The target is a bacterial DUF433 domain-containing protein, or possibly one domain of it, and the binder is an antibody Fv made of heavy-chain and light-chain variable domains. The site centres on a largely nonpolar patch formed by the target's Y37, M40, M42 and I50. Around it lie the charged R28, R32 and E46, a loop carrying L18, and a stretch from L77 to D82. All structures and binding effects described here are inferred by computation, and none has been observed in an experiment.

Target sequence: MTLSTTIYPYITANKTILGGVPIIEGTRISVRAIAGYYQMGMSVDEILAILSHLRPSQVLSALAYYFDHQQKIDQDLANASDAEFWKSQVLIYP

Starting antibody: VH: EVQLQQSGPELVRPGASMKISCKASGYTLTNHYINWVKQSHGKNLEWIGLIFPVFGKSSYNQKFKGKATLTVDKSSSTAYMELLSLTSEDSAVYYCARVPFESDGLVKEEYWGQGTTLTVSS VL: QAVVTQESALTTSPGETVTLTCRSSTGAVTDANFPNWVQEKPDHLFTGLIGGANNQLPGVPARFSGSLIGDKAALTITGAQTEDEAIYFCALDYVPYWVFGGGTKLTVL

Computed backbone of the complex, before any changes:
């Protein structure tokens, strides 16, 4: 009955995997990697084609996590990257 | 065995454009992406960009945006890099390298082409 | 934006163990960067050695291994041989872009 961190199903962090970054549970595929492919213009279907063990719900959950943290990520990355470029590259496909 | 065969050395004039080819043999271009790398005389390696042949989607080093264009002809299993508005600073050896998709997130193995020497002179 | 830093030169002797390191300006190197190690021998002969984690490419001698040591990626050559004299580059993946280190010249005397 406890409200938990289940807003992003399939997304977890484990200190022993990739240094504790957000990943898709049961894999070593990070949310950052999914976001990177999306930022280069890949659709969800294209991402699934190159990461063939994933399901659509896993990719969509990773992108949801990425979008919800985009303003924070953009602020953190402004010290090292072009925040307006990141915003212009983020697209959502049905 | 996977092999990448690049086009031969080129001598070109400043201001010209030229295209380097990278032909894959022993497999199709559908299960990997191609990195392109520049090595200047006596200098470190610079990553130019990559292309996913199956989608034609590319990512570029900011330094090479507007200088390099990456394309693929899937029917001939050949990747191309076109370099524009050549100057003496573009004289280098250029490599393509194959990287398989990370289907389980464990490894990114690179197999390198033999290199293409480009000399830009007047 | 990221800078990848390697030792400029190292010297070892046949039979010795030597470790090359690879540091990221953005913080600790992890397996999410897929540390790659590539050997350059004379006449621009590039051979991939390690493709992330401790994954040797096919045909690479067993004496080459990859690891993470502290905040850095590392290439260890256990029992160096004279033919290992070469330049060794590391590359880190910051999806979707890669950054190469400056290379380490290894001399085997």
């Amino acid at each position: 009955m406890t409200l938990s961190t289940t807003i992003y199903p399939y997304i977890t962090a484990n200190k022993t995997i990739l240094g504790g970054v957000p990943i898709i549970e049961g894999t070593r595929i990070s949310v950052r990697a999914i976001a990177g492919y999306y930022q280069m213009g890949m659709s969800v279907d294209e991402i699934l084609a190159i990461l063939s063990h994933l399901r659509p719900s896993q990719v969509l959950s990773a992108l949801a996590y990425y979008f919800d943290h985009q303003q924070k990520i953009d602020q953190d990355l402004a010290n090292a990257s072009d925040a307006e470029f990141w915003k212009s590259q983020v697209l959502i496909y049905p | 065995e996977v092999q990448l065969q690049q086009s031969g050395p080129e001598l070109v004039r400043p201001g010209a454009s030229m295209k380097i080819s990278c032909k894959a043999s022993g497999y199709t271009l559908t299960n990997h992406y191609i990195n392109w790398v520049k090595q200047s005389h006596g200098k470190n390696l610079e990553w130019i960009g990559l292309i996913f042949p199956v989608f034609g989607k590319s990512s570029y080093n900011q330094k090479f945006k507007g200088k390099a264009t990456l394309t693929v002809d899937k029917s001939s299993s050949t990747a191309y890099m076109e370099l524009l508005s050549l100057t003496s600073e573009d004289s280098a050896v250029y490599y393509c390298a194959r990287v398989p998709f990370e289907s389980d997130g464990l490894v990114k193995e690179e197999y390198w082409g033999q290199g293409t020497t480009l000399t830009v002179s007047s | 934006q990221a800078v990848v830093t390697q030792e400029s030169a190292l010297t070892t002797s046949p039979g010795e163990t030597v470790t090359l390191t690879c540091r990221s300006s953005t913080g600790a190197v992890t397996d999410a960067n897929f540390p790659n190690w590539v050997q350059e021998k004379p006449d621009h002969l590039f051979t991939g050695l390690i493709g992330g984690a401790n994954n040797q490419l096919p045909g690479v001698p067993a004496r080459f291994s990859g690891s993470l040591i502290g905040d850095k990626a590392a290439l260890t050559i256990t029992g160096a041989q004279t033919e290992d004299e070469a330049i060794y580059f590391c590359a880190l993946d910051y999806v979707p872009y890669w950054v190469f280190g400056g290379g380490t010249k290894l001399t085997v005397l």

Numbering runs sequentially along each chain, not by an antibody convention, and residues given without a chain belong to the target. At the start, heavy-chain F52 and F55 in CDR-H2 cover the nonpolar patch, while heavy-chain K57 forms a salt bridge with E46. Light-chain V95 and P96 in CDR-L3 lie along the helix from R32 to M40, and light-chain D31 pairs with R28. Each candidate is built on, and compared with, the best design so far, called the baseline.

The first candidate combines heavy-chain F52I and L106E with light-chain D31E, and is predicted to impair binding severely. No reliable bound arrangement emerges, so the new contacts are unknown. The replacements remove an aromatic ring from the nonpolar patch, put a charge where leucine lay against R28, and lengthen the acid that paired with that arginine. Their effects cannot be separated here.

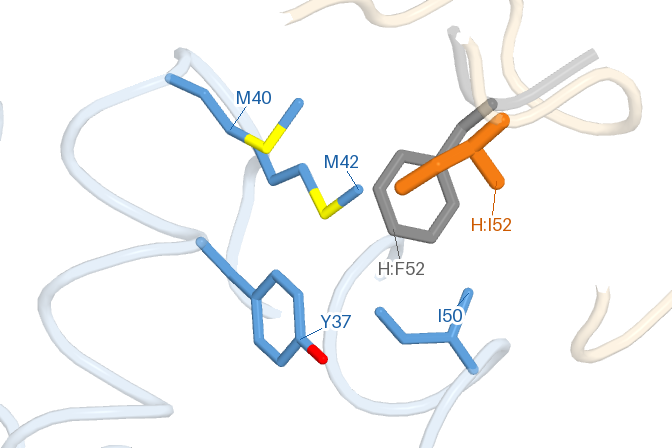
Heavy-chain F52I, overlaid on the earlier pose, near Y37, M40, M42 and I50, with the old side chain gray, the new one orange and target residues blue. Each close-up shows one of several predicted models, with close polar atoms joined by dashes; the text goes by what most predictions agree on, which may be fewer bonds.

Light-chain D31E on its own comes out ahead in the prediction. The antibody settles differently, and this CDR-L1 residue gives up the salt bridge with R28 to rest against L18 and hydrogen bond to its backbone. The extra methylene plausibly supplies both the reach and some nonpolar surface for that loop. This candidate becomes the baseline.

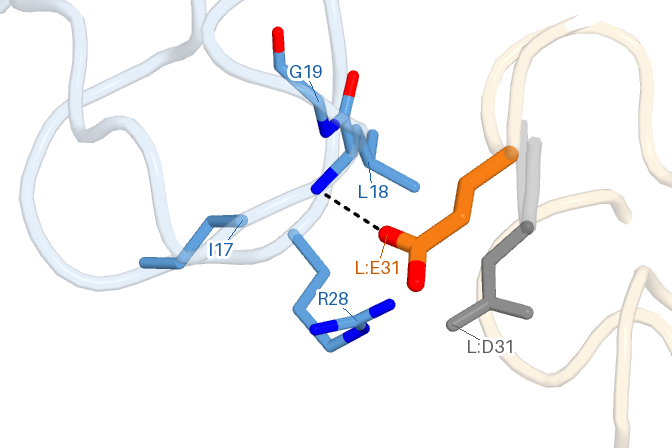
Light-chain D31E with the target's I17, L18, G19 and R28.

Heavy-chain E102K, in CDR-H3, falls far behind in the prediction. Neither the glutamate nor the lysine holds a lasting contact with the target. The antibody moves and picks up contacts elsewhere, including light-chain A2 with A80 and light-chain T26 with W86. These do not explain the loss, although reversing a charge could disturb the loop's conformation.

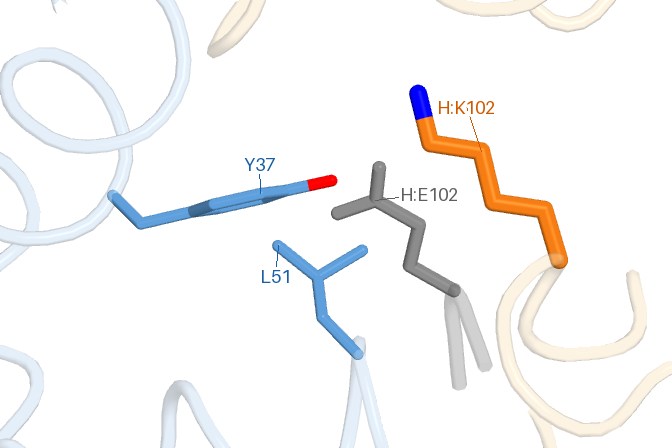
Heavy-chain E102K near the target's Y37 and L51, with the old binder overlaid on the new pose.

Heavy-chain F52G with light-chain T30S and P96E is predicted to impair binding greatly. The complex can no longer be modelled with confidence. Glycine strips away the side chain that covered the patch, and glutamate brings a charge to where proline met G36 and M40. Light-chain T30 had no persistent contact to lose, so the other replacements are the likelier causes.

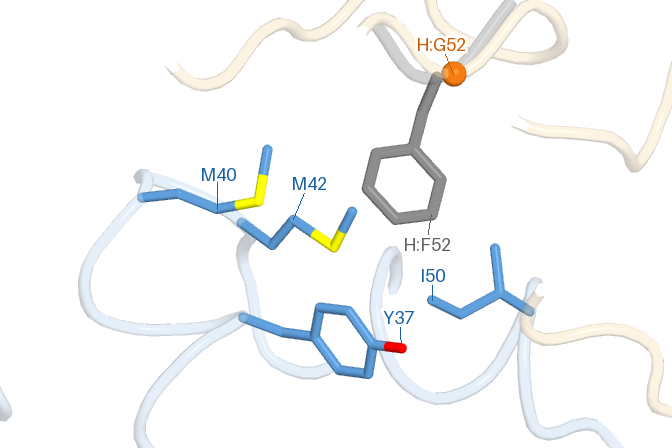
Heavy-chain F52G, overlaid on the earlier pose, with the target's Y37, M40, M42 and I50.

With heavy-chain F52A alone, predicted binding is again much weaker. The phenylalanine spans Y37, M40, M42 and I50, whereas alanine holds on to none of them. Light-chain V95 also leaves A33 and Y37, and light-chain Y94 loses its backbone hydrogen bond to R32. The ring thus appears to anchor the neighbouring light-chain loop as well as its own.

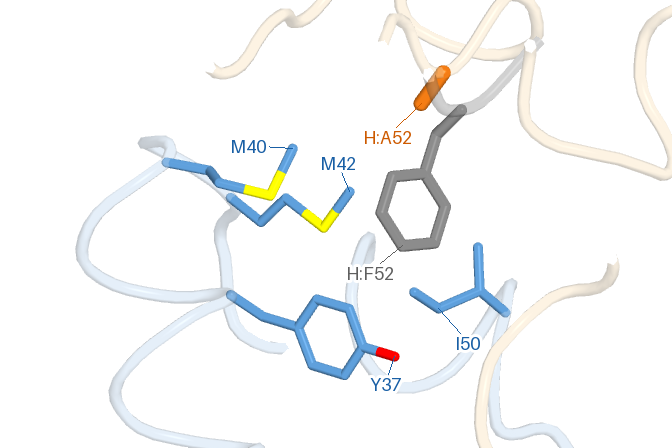
Heavy-chain F52A with the target's Y37, M40, M42 and I50.

Heavy-chain K57Y comes out far behind in the prediction, leaving no dependable picture of the complex. In the baseline, this CDR-H2 lysine donates a hydrogen bond to the backbone of G41 and forms a salt bridge with E46. Tyrosine is uncharged and more rigid, so it is probably a poor substitute where a flexible cation serves both partners.

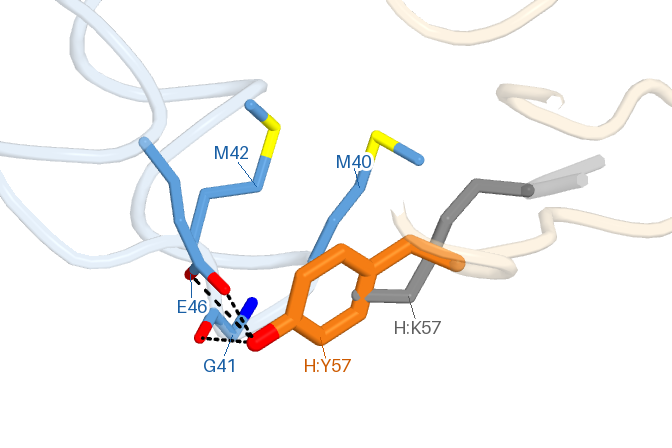
Heavy-chain K57Y with the target's M40, G41, M42 and E46.

Heavy-chain F55V is predicted to improve binding. Valine keeps the phenylalanine's contacts with M42, E46 and I50, though it no longer reaches A49. As the antibody adjusts, heavy-chain K57 comes against M42 and light-chain Y97 parts from S81. A compact nonpolar group may let CDR-H2 seat more comfortably at this edge of the patch. The replacement joins light-chain D31E in the baseline.

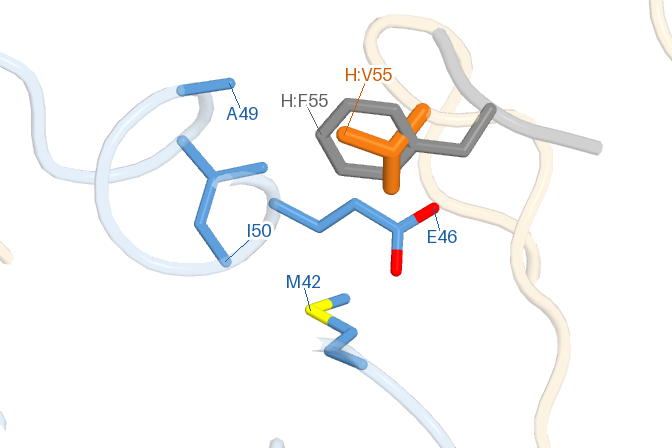
Heavy-chain F55V with the target's M42, E46, A49 and I50.

A candidate carrying heavy-chain F52L with light-chain A32S and P96R comes out behind in the prediction. The arginine retains proline's contacts with G36 and M40 and adds a hydrogen bond to Q39. The serine trades contact with V21 for a backbone hydrogen bond to R32, while light-chain V95 loses its own bond to that residue. Both the leucine and heavy-chain V55 fall short of I50. Poorer coverage of the patch may outweigh the new polar contacts, but no replacement is isolated.

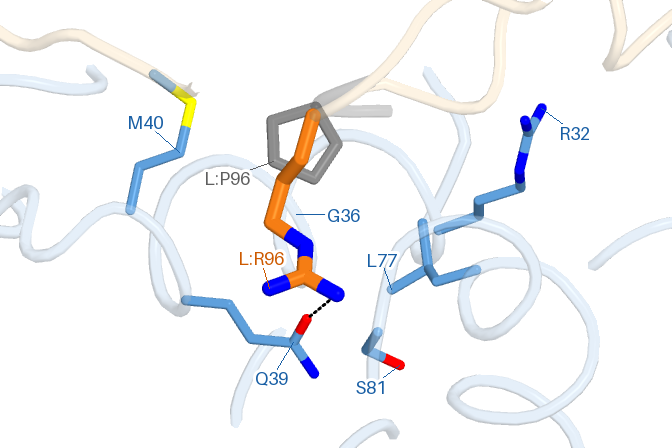
Light-chain P96R with the target's R32, G36, Q39, M40, L77 and S81.

Pairing the same light-chain A32S and P96R with heavy-chain D104S is also predicted to impair binding. In CDR-H3, a faint contact with R28 gives way to an equally faint one with H53. Light-chain S32 meets L18 and hydrogen bonds to R32, and light-chain R96 bonds to Q39 but leaves M40. Light-chain V95 gains L77 while losing Y37 and its bond to R32. The phenylalanine anchor is still present here, so the rearranged light-chain contacts or the lost negative charge may be responsible.

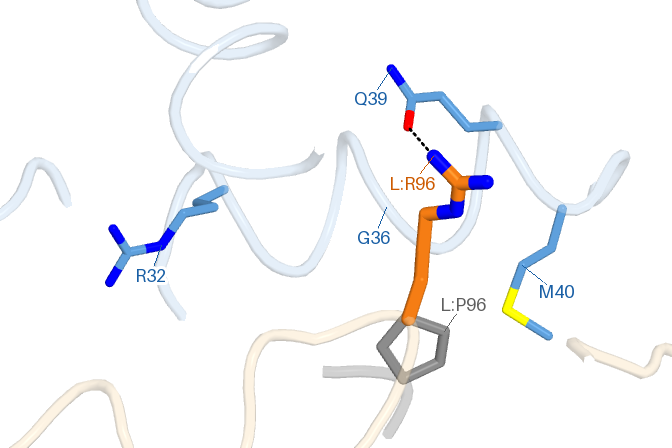
Light-chain P96R with the target's R32, G36, Q39 and M40.

Heavy-chain S103G leaves predicted binding about the same. The serine's backbone hydrogen bond to H53 disappears, the glycine only grazes I29 and H53, and light-chain A32 drifts from V21. These peripheral contacts seem to contribute little, and the baseline keeps its serine.

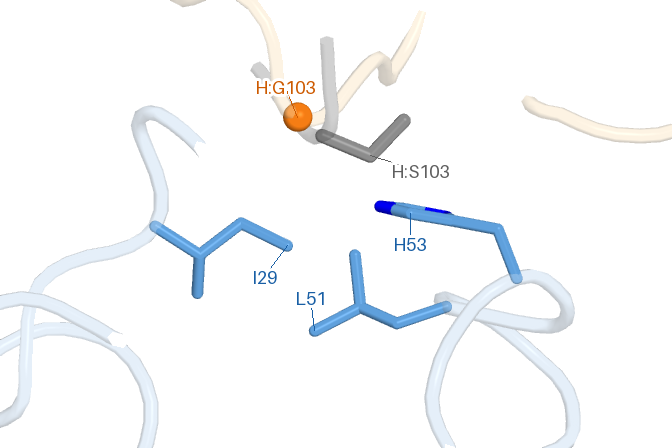
Heavy-chain S103G with the target's I29, L51 and H53.

For heavy-chain G105W, the prediction is a large loss of binding. Tryptophan lies against R28, which glycine hardly reached, and indole rings often pair well with arginine. Here, however, the antibody is displaced, light-chain E31 loses its hold on L18, and light-chain A32 leaves V21. The bulk in CDR-H3 appears to gain a local contact at the expense of CDR-L1.

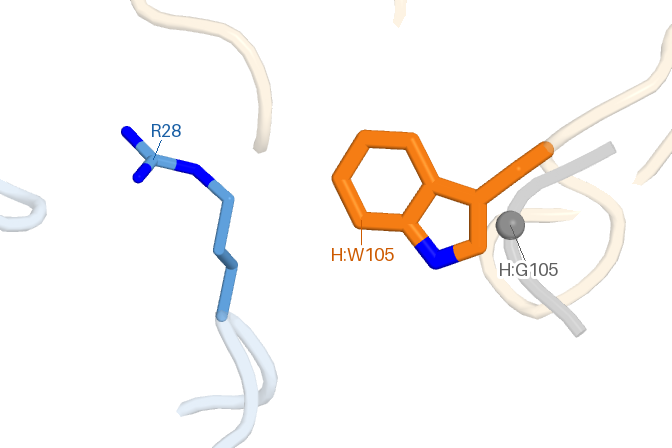
Heavy-chain G105W and the target's R28, with the old binder overlaid on the new pose.

Light-chain Y97W makes no appreciable difference in the prediction. The tyrosine has no sustained target contact, and the larger ring only skims L77, A80, S81 and D82. With some repositioning, heavy-chain D104 gains a hydrogen bond to the backbone of R28. This edge of CDR-L3 seems to tolerate bulk without rewarding it, and the baseline stands.

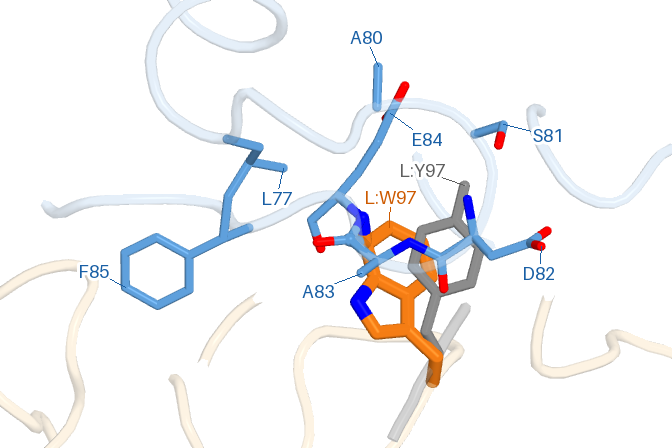
Light-chain Y97W beside the target's L77 and the stretch from A80 to F85.

Heavy-chain F52Y is predicted to impair binding. Tyrosine still meets Y37, M40, M42 and I50, but the antibody sits differently, separating light-chain V95 from Y37 and light-chain A32 from V21. The added hydroxyl may be hard to accommodate in this nonpolar setting, so an aromatic ring alone is evidently not enough.

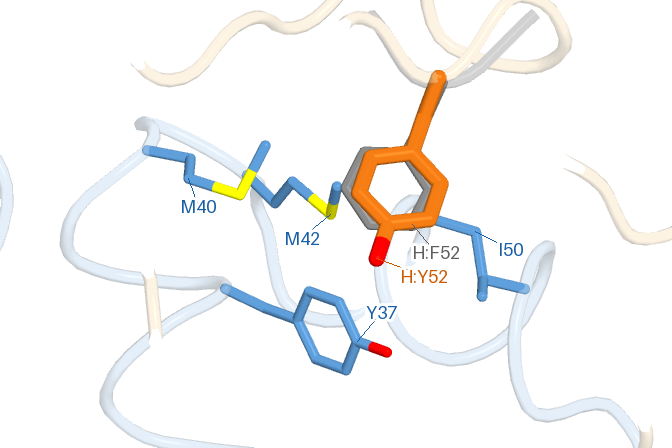
Heavy-chain F52Y with the target's Y37, M40, M42 and I50.

Heavy-chain V54K and F101L, together with light-chain P96R, come out ahead in the prediction. In CDR-H2, lysine gives up valine's contact with I50 but stays against A49 and hydrogen bonds to its backbone. In CDR-H3, leucine preserves the contact with I50, which heavy-chain N31 now also touches. The light-chain arginine keeps G36 and M40 and hydrogen bonds to Q39 and S81, while light-chain V95 exchanges its bond to R32 for contact with L77.

The gain plausibly comes from adding polar contacts around a patch that stays covered. Light-chain P96R also appears in less successful combinations, so it cannot take the credit alone. All three replacements enter the baseline.

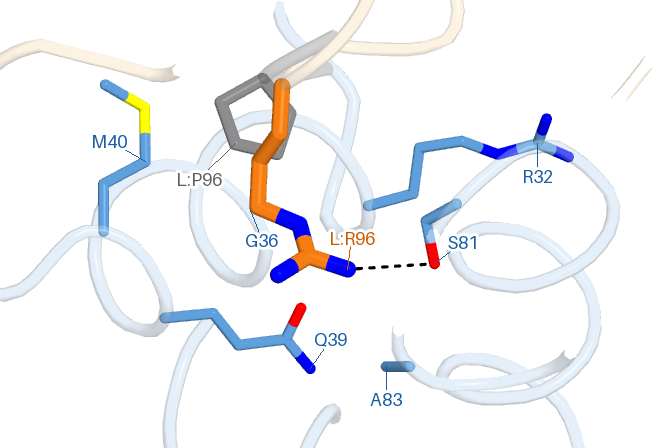
Light-chain P96R with the target's R32, G36, Q39, M40, S81 and A83.

Heavy-chain F52V and L106G with light-chain A32S are predicted to weaken binding. Valine retains only M42 from the patch, glycine scarcely reaches R28, and heavy-chain N31 loses its contact and hydrogen bond with I50. The serine, in place of a loosely touching alanine, meets V21 and bonds to R32, which apparently cannot offset the lost packing. Every candidate containing light-chain A32S has fallen behind, though always alongside other replacements.

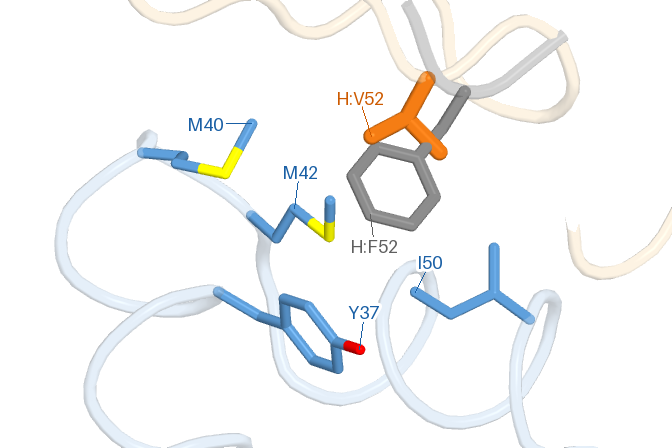
Heavy-chain F52V with the target's Y37, M40, M42 and I50.

Heavy-chain F52M comes out behind in the prediction. Methionine reaches Y37, M40 and M42 but misses I50, and heavy-chain N31 lets go of I50 too. New contacts of heavy-chain K54 with I50 and light-chain A32 with R32 do not make up the difference. A flexible chain probably fills this space less well than a flat ring.

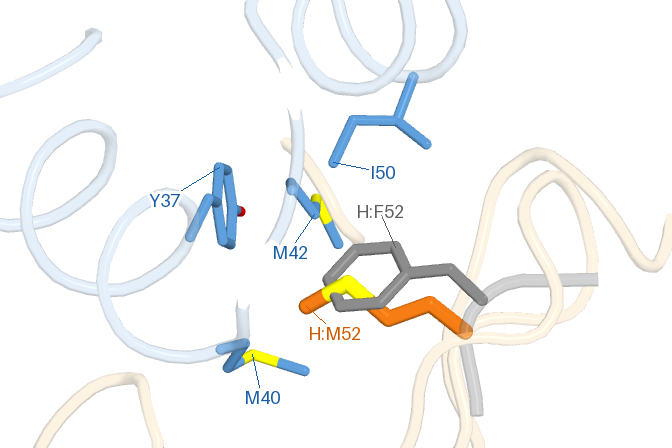
Heavy-chain F52M with the target's Y37, M40, M42 and I50.

Heavy-chain L50N is predicted to impair binding sharply. Both leucine and asparagine merely brush M40, yet the antibody reorients, heavy-chain N31 detaches from I50, and light-chain R96 loses its hydrogen bond to Q39. The direct contact cannot account for so large an effect. The leucine may instead support the surrounding loops, a role a polar amide would fill poorly.

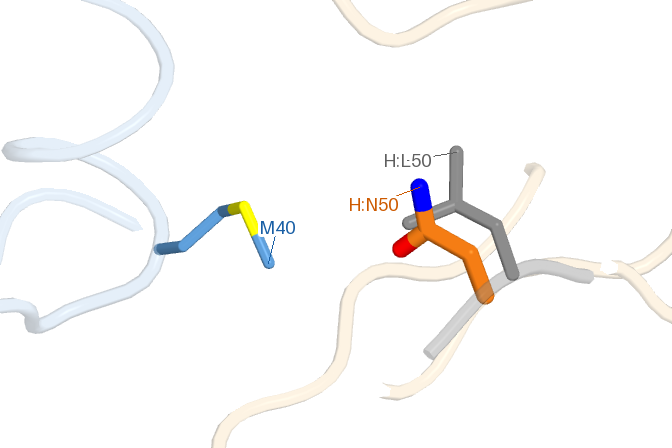
Heavy-chain L50N with the target's M40.

Heavy-chain F52I, now without accompanying replacements, comes out behind in the prediction. Isoleucine touches Y37 and M40 but gives up M42 and I50, while light-chain A32 gains contact with R32. The branched side chain is suitably nonpolar but seems too short to span the patch.

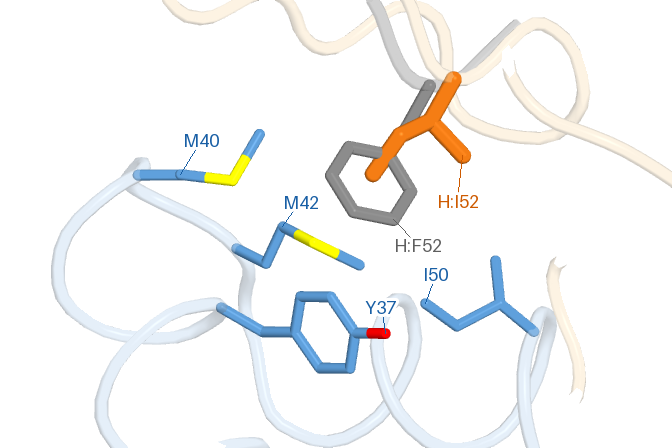
Heavy-chain F52I with the target's Y37, M40, M42 and I50.

The best design overall carries heavy-chain V54K, F55V and F101L with light-chain D31E and P96R. It is predicted to bind far better than the starting antibody, and its interface is modelled with confidence.

Final antibody: VH: EVQLQQSGPELVRPGASMKISCKASGYTLTNHYINWVKQSHGKNLEWIGLIFPKVGKSSYNQKFKGKATLTVDKSSSTAYMELLSLTSEDSAVYYCARVPLESDGLVKEEYWGQGTTLTVSS VL: QAVVTQESALTTSPGETVTLTCRSSTGAVTEANFPNWVQEKPDHLFTGLIGGANNQLPGVPARFSGSLIGDKAALTITGAQTEDEAIYFCALDYVRYWVFGGGTKLTVL

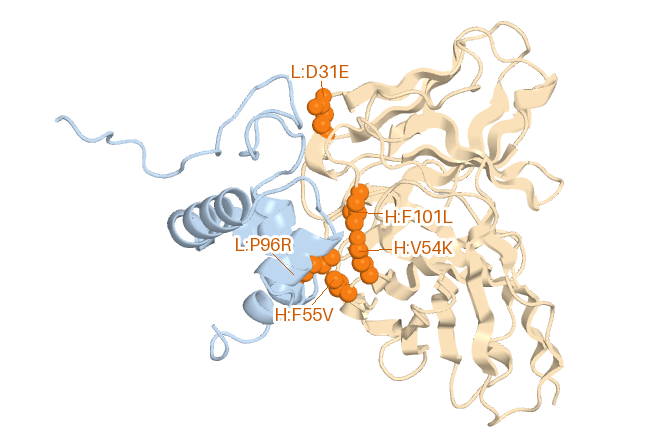
The whole final complex, with the target pale blue, the binder pale orange and the side chains that differ from the start as orange spheres.

Against this target, the predictions favor a well-covered nonpolar centre. Heavy-chain F52 spans Y37, M40, M42 and I50, and no alternative tried, whether smaller, more flexible or hydroxylated, matches it. Beside it, compact valine is preferred to phenylalanine at heavy-chain position 55, and leucine suffices at heavy-chain position 101. Light-chain V95 extends the nonpolar contact along the helix from R32 to Y37.

Around that centre, the predictions favor long polar side chains that reach specific partners: heavy-chain K57 for E46 and light-chain E31 for the backbone of L18. Heavy-chain K54, for the backbone of A49, and light-chain R96, for Q39 and S81, fit the same pattern, although they are supported only in combination. The changes to avoid are tyrosine at heavy-chain position 57, a bulky ring in place of heavy-chain G105, charge reversal at heavy-chain E102 and a polar amide in place of heavy-chain L50. The last two show that residues with little or no target contact can still matter greatly to predicted binding.